# Side-chain replacements in a helical minibinder against SdhE

A tryptophan, the only one in the site, marked the helical surface examined on FAD assembly factor SdhE from Alphaproteobacteria. The binder was a 67-residue miniprotein.

Target sequence: MQDRETRIKQLRYRAWRRGFREHDFLMGTFADQHLATASEADLGAFEALLDQADWDVYYWIVGQVPVPDRFQSPVMDRLQALSFTVETIRQTS

Starting binder: SRAEKEAKLRQLKKMRKTLKAKIKQFKREKASGDEELYKMAKRHEEFAKSILAAAERLIRELERELA

All structures and binding changes came from computational predictions for each variant, and none was measured.

Initially, the binder's first helix met target Trp16, Phe25, Asp32, Gln33, Thr85 and Ile89. Its second helix ran from around target Trp16 and Arg21 to Ile89, Thr92 and Ser93. Each variant was made from, and compared with, the working design, meaning the best binder up to that point.

## 1. Position 11

Leucine in place of Gln11 left predicted binding about the same. This first-helix glutamine had packed against target Thr85 and hydrogen-bonded to it. Leucine kept only the packing, suggesting that the bond mattered little. Glutamine stayed.

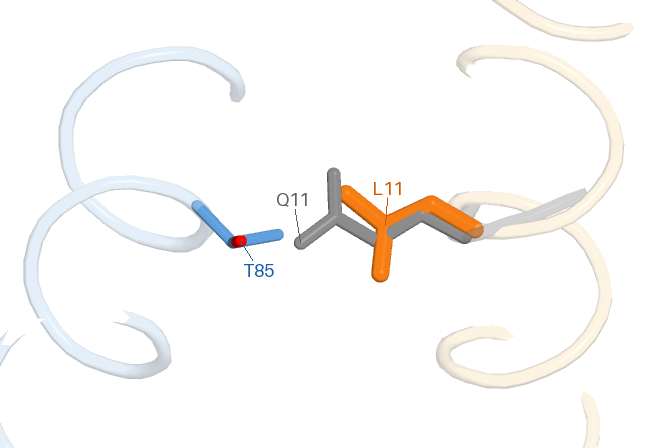
Leucine in place of Gln11 near target Thr85, with the old side chain gray, the new one orange and the target residue blue. Here and below, any dashes link polar atoms that lie close in one sampled model; the text follows the consensus of the predictions, so the two can differ.

## 2. Position 12

Histidine in place of Leu12 was predicted to impair binding and was dropped. Leucine had rested against target Ile89, whereas histidine could not be placed reliably. A polar ring probably suited that aliphatic partner less well.

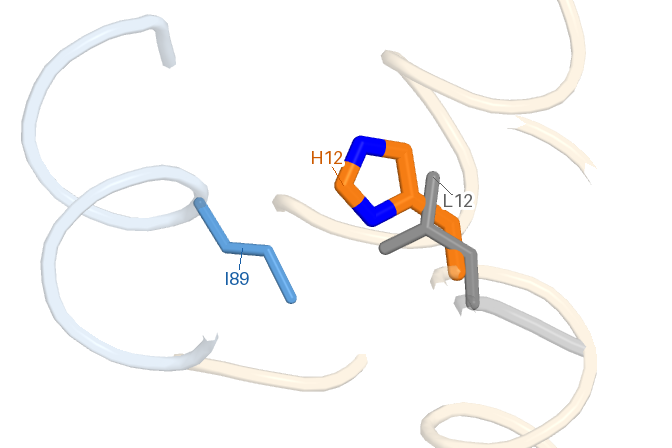
Histidine in place of Leu12, beside target Ile89.

## 3. Position 44

With lysine in place of His44, the predicted effect was strongly negative. The second-helix histidine had packed against target Trp16 and Asp24 and hydrogen-bonded to the aspartate. No dependable geometry emerged for lysine, but its flexible chain presumably could not reproduce the ring's combination of shape and bonding. Histidine was retained.

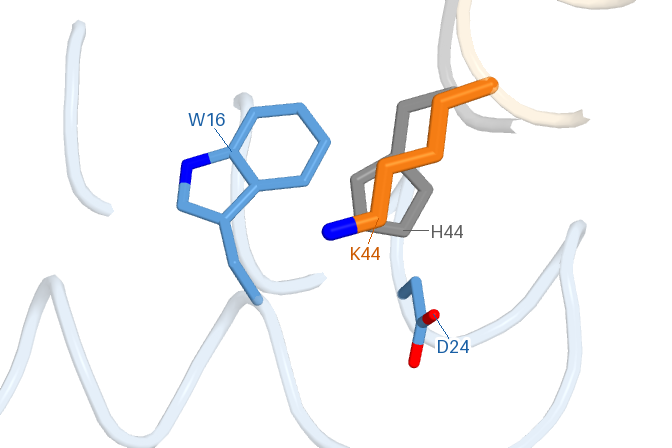
Lysine in place of His44, with target Trp16 and Asp24.

## 4. Positions 11 and 19

Threonine in place of Gln11, with phenylalanine in place of Leu19, was predicted to impair binding. The original residues had contacted target Thr85 and Phe25, respectively. Both new placements were uncertain, so contacts could not explain the loss. Neither replacement was kept.

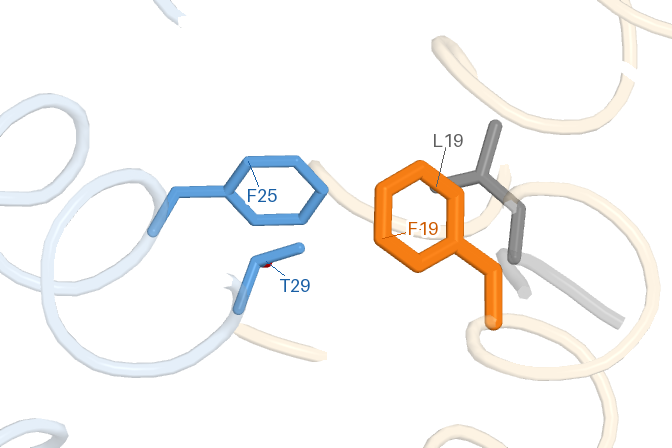
Phenylalanine in place of Leu19, with target Phe25 and Thr29.

## 5. Positions 15 and 19

Leucine in place of Met15 and phenylalanine in place of Leu19 had a negative predicted effect and were discarded. Methionine had lain against target Thr85 and Ile89, and neither new side chain was confidently located. Crowding near target Phe25 might explain both this variant and the previous one, although position 19 was not changed alone.

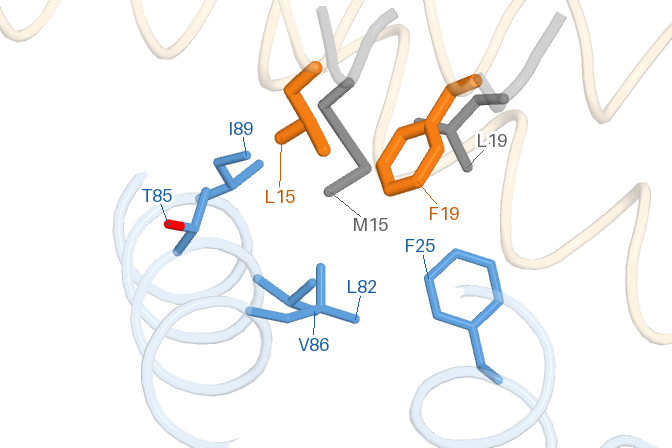
Leucine in place of Met15 and phenylalanine in place of Leu19, with target Phe25, Thr85 and Ile89.

## 6. Position 47

Glutamate in place of Phe47 was predicted to impair binding, so phenylalanine remained. Its ring had reached from the second helix to target Arg21, Glu22, Phe25 and Arg90. Glutamate's position was unresolved, but it offered less nonpolar surface and may have been repelled by target Glu22.

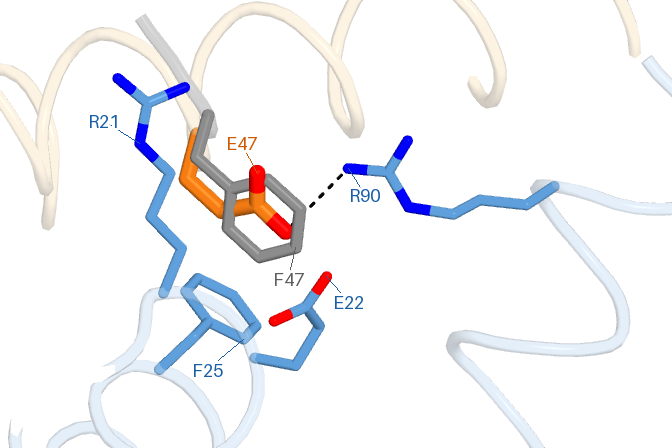
Glutamate in place of Phe47, among target Arg21, Glu22, Phe25 and Arg90.

## 7. Positions 43 and 54

Serine in place of Arg43, together with proline in place of Ala54, was predicted to improve binding greatly. Both entered the working design.

Arginine had packed against target Arg21, which serine only grazed, so the replacement may have eased repulsion between positive charges. Proline kept alanine's contact with target Ile89 and added Ser93, although prolines often strain helices. Binder Ile51 also reached target Val86. This variant alone could not apportion the gain.

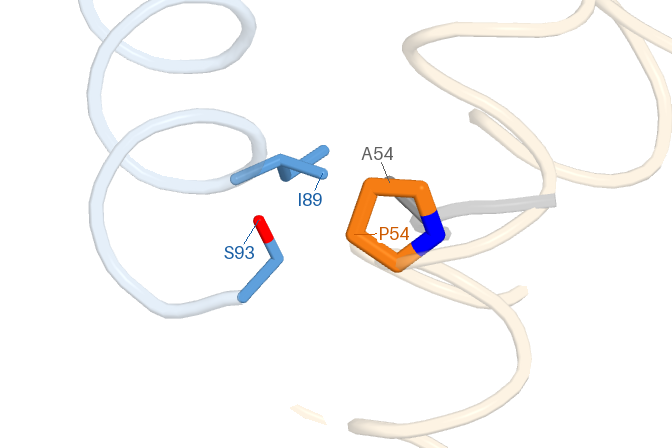
Proline in place of Ala54, with target Ile89 and Ser93.

## 8. Position 12

The predicted effect of valine in place of Leu12 was positive, and it was carried forward. Valine preserved the contact with target Ile89. Binder Lys8 now met target Thr88, and binder Met15 reached target Phe25 and Leu82, while binder Ile51 left Phe25. The shorter hydrophobic side chain may have let the first helix settle more snugly.

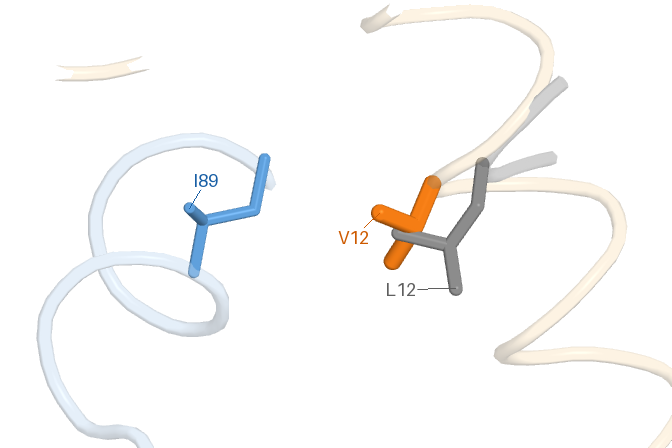
Valine in place of Leu12, beside target Ile89.

## 9. Position 47

Arginine in place of Phe47 was predicted to impair binding severely and was not adopted. Like the ring, it packed against target Arg21 and Phe25. It also formed a salt bridge with target Glu22, but lay close to the positive Arg90. Binder Met15 lost target Phe25, Leu82 and Thr85. Repulsion and disturbed packing apparently outweighed the new ion pair.

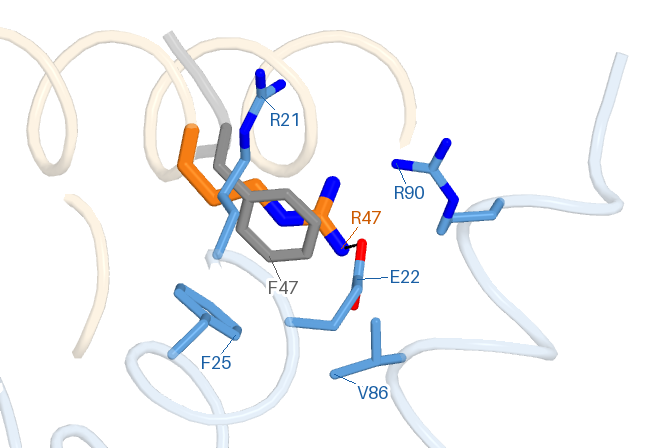
Arginine in place of Phe47, with target Arg21, Glu22, Phe25 and Arg90.

## 10. Position 11

Leucine in place of Gln11, now in the updated working design, had an essentially neutral predicted effect. It packed against target Thr85, which glutamine by then scarcely reached, while binder Met15 lost target Leu82. Contact from position 11 again seemed dispensable, and glutamine stayed.

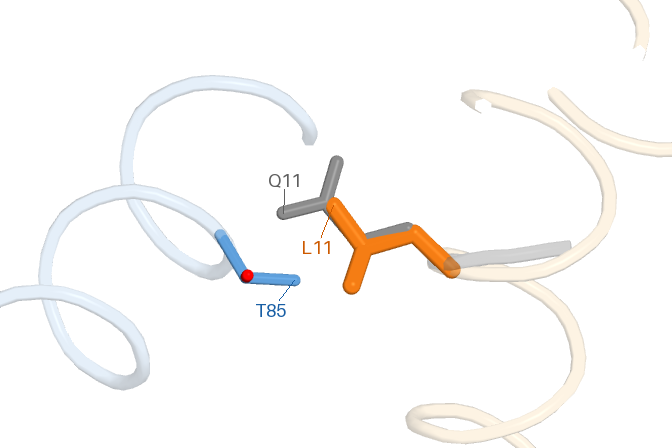
Leucine in place of Gln11, beside target Thr85.

## 11. Positions 8 and 18

Asparagine in place of Lys8 and lysine in place of Thr18 were predicted to impair binding greatly. Position 8 lost its hold on target Thr88, whereas the new lysine kept threonine's hydrogen bond to target Gln33 and added packing there. Binder Met15 lost target Phe25 and Leu82, and binder Leu58 lost target Ile89. The interface may have shifted, but neither replacement could be singled out, and both were dropped.

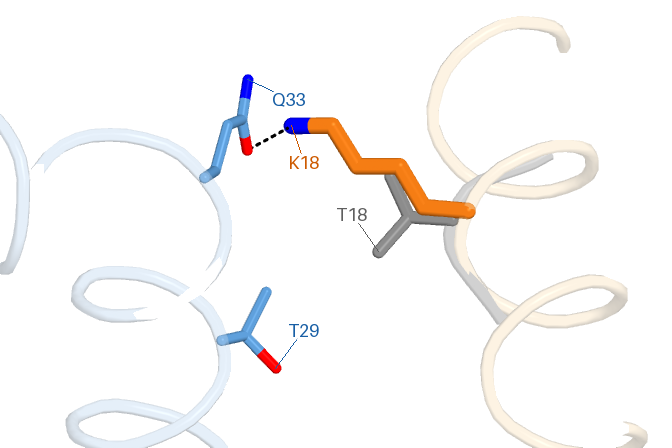
Lysine in place of Thr18, with target Thr29 and Gln33.

## 12. Positions 11 and 47

For leucine in place of Gln11 combined with arginine in place of Phe47, the predicted effect was strongly negative. Leucine made no lasting target contact. Arginine paired with target Glu22 but sat near the like charges of Arg21 and Arg90, and binder Lys8 and Met15 lost packing. The earlier single replacements pointed to arginine as the cause. The working design was unchanged.

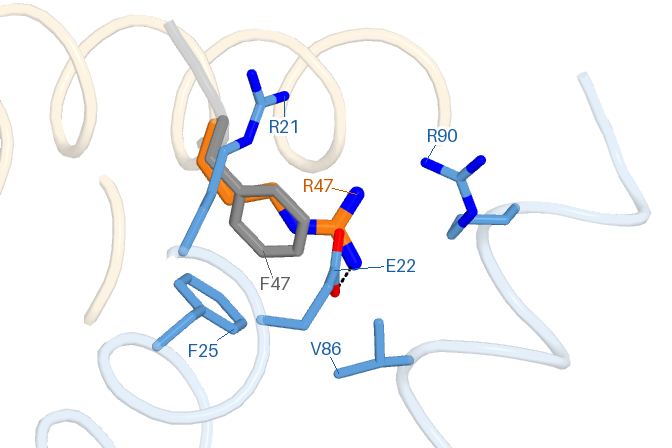
Arginine in place of Phe47, among target Arg21, Glu22, Phe25, Val86 and Arg90.

## 13. Position 22

Tyrosine in place of Lys22 was predicted to improve binding and joined the working design. The first-helix lysine had leaned on target Trp16 and formed a salt bridge with Asp32. Tyrosine kept both partners, now hydrogen-bonding to the aspartate, and also packed against target Phe25 and Thr29. Binder Met15 lost target Leu82. The ring probably filled this aromatic patch better while its hydroxyl satisfied the polar edge.

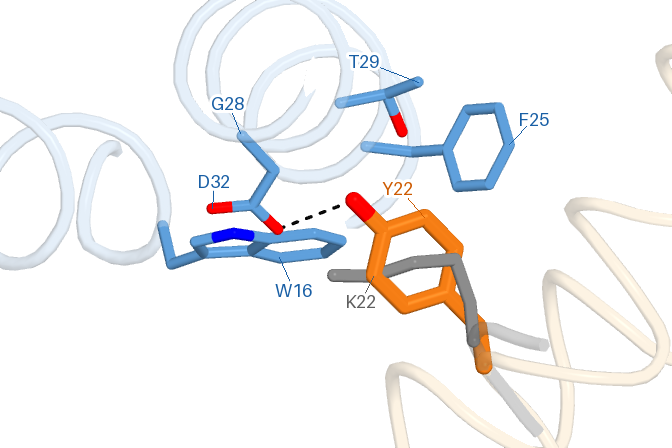
Tyrosine in place of Lys22, with target Trp16, Phe25, Thr29 and Asp32.

## 14. Position 43

Asparagine in place of Ser43 made no appreciable difference to predicted binding. Both only brushed target Arg21, consistent with a position that accepted small, uncharged side chains. Serine was kept.

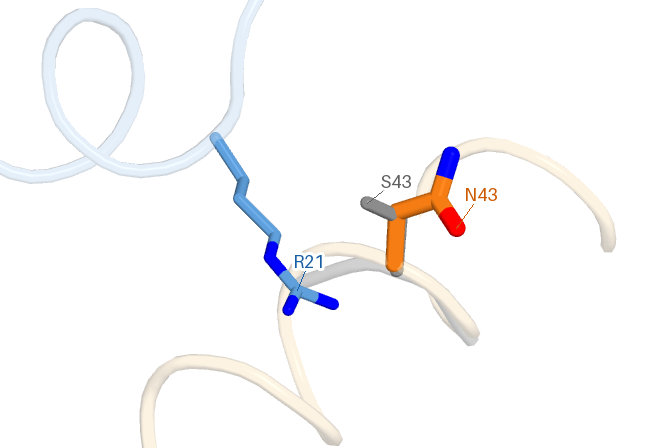
Asparagine in place of Ser43, beside target Arg21.

## 15. Positions 15 and 19

Tryptophan in place of Met15 and tyrosine in place of Leu19 had a large negative predicted effect. Tryptophan kept target Ile89 but lost Phe25 and Thr85, while tyrosine still met Phe25. Despite new contacts elsewhere, binder Val12 and Ile51 separated from target Ile89, and binder Lys8 from target Thr88. The combined bulk may have levered the binder off that helix. Neither replacement was retained.

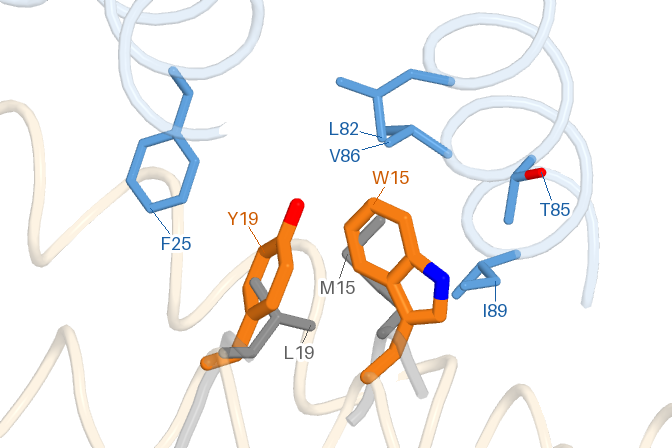
Tryptophan in place of Met15 and tyrosine in place of Leu19, with target Phe25, Thr85 and Ile89.

## 16. Position 47

Arginine in place of Phe47, this time with binder Tyr22 present, was predicted to impair binding sharply. Phenylalanine had packed against target Arg21, Glu22 and Phe25. No trustworthy arrangement was found for arginine, but the outcome fitted a preference for an uncharged ring, which was kept.

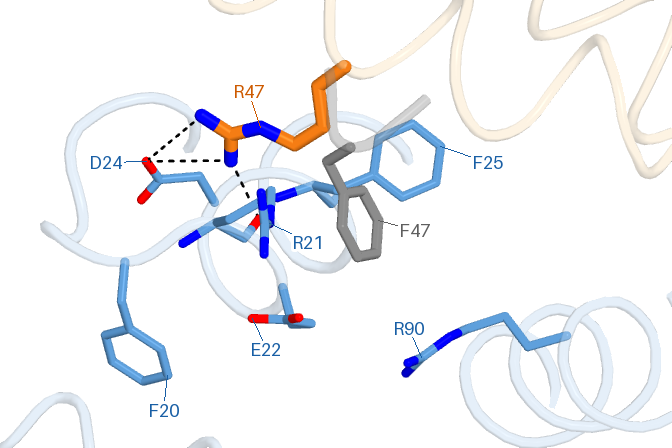
Arginine in place of Phe47, with target Arg21, Glu22, Phe25 and Arg90.

## 17. Position 54

Alanine in place of Pro54 left predicted binding roughly level, and proline stayed. Either residue contacted target Ile89. Binder His44 gained target Arg21, while binder Ile51 lost target Ile89. Because restoring alanine had so little effect, the gain in variant 7 probably came mainly from position 43, though the working design had changed in between.

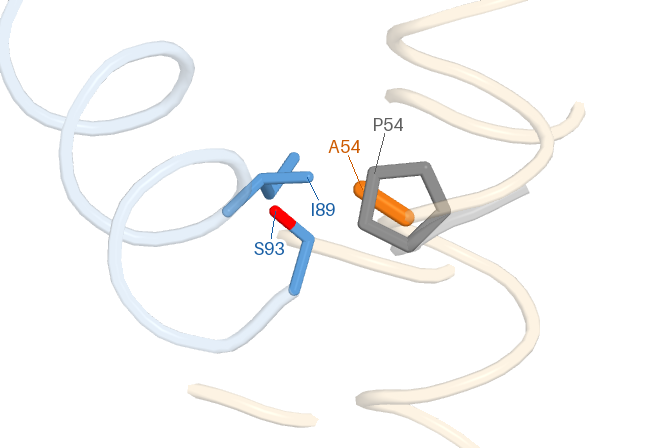
Alanine in place of Pro54, with target Ile89 and Ser93.

## 18. Positions 22 and 58

Serine in place of both Tyr22 and Leu58 was predicted to impair binding and was rejected. Position 22 gave up target Trp16, Phe25, Thr29 and Asp32. Position 58 lost target Ile89 and hardly reached Thr92. Serine was probably too short to cover either patch, but the separate costs were unknown.

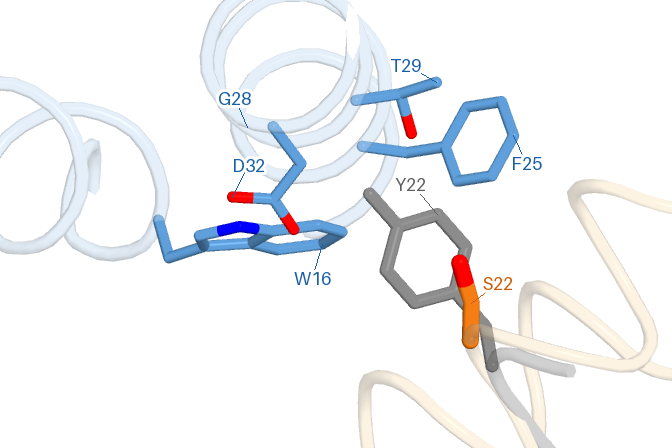
Serine in place of Tyr22, with target Trp16, Phe25, Thr29 and Asp32.

## 19. Positions 13 and 58

With arginine in place of Lys13 and isoleucine in place of Leu58, the predicted effect was negligible. Position 13 had no persistent target contact in either form, and isoleucine preserved the packing against target Ile89 and Thr92. Contacts gained by binder Gln11 and His44 may have offset those lost by binder Lys8 and Met15. Neither replacement was adopted.

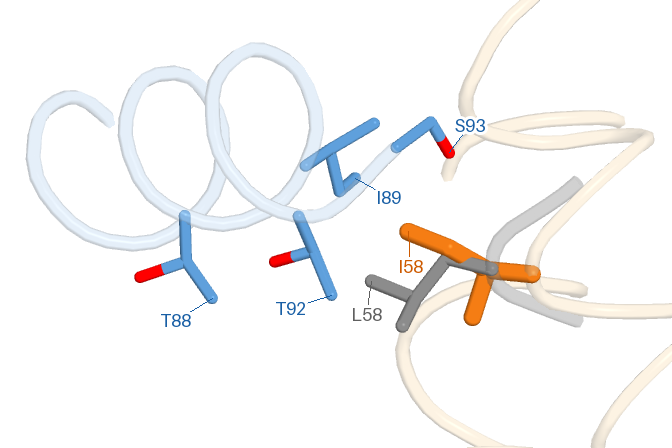
Isoleucine in place of Leu58, with target Thr88, Ile89, Thr92 and Ser93.

## The resulting design

The best design overall was variant 13, with valine in place of Leu12, tyrosine in place of Lys22, serine in place of Arg43 and proline in place of Ala54. It was predicted to bind far better than the starting binder. Its confidently modelled interface also included a salt bridge from binder Glu46 to target Arg21 and a hydrogen bond from binder Arg57 to target Ser93.

Final binder: SRAEKEAKLRQVKKMRKTLKAYIKQFKREKASGDEELYKMAKSHEEFAKSILAPAERLIRELERELA

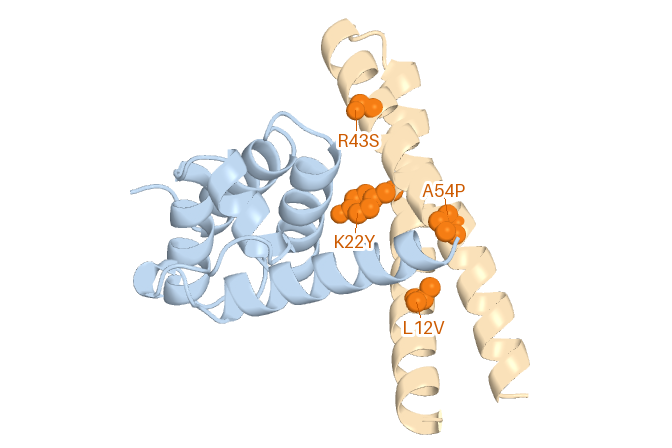
The whole final complex, with the target pale blue, the binder pale orange and side chains differing from the start as orange spheres.

## What the predictions favored

Around target Trp16 and Phe25, the predictions favored rings at three binder positions: tyrosine at 22, bonding to target Asp32; histidine at 44, bonding to target Asp24; and phenylalanine at 47. Near target Arg21, they favored a small, neutral residue at binder position 43.

From target Phe25 to Ile89, they favored moderately sized hydrophobic side chains on the binder: valine at 12, methionine at 15, leucine at 19, and leucine or isoleucine at 58. The evidence for the last three came only from paired replacements. Glutamine or leucine served at 11, and alanine or proline at 54.

The predictions argued against either charge at binder position 47, lysine at 44, histidine at 12 and probably arginine at 43. Paired replacements also cautioned against aromatic bulk at 15 and 19, serines at 22 and 58, and asparagine at 8 with lysine at 18.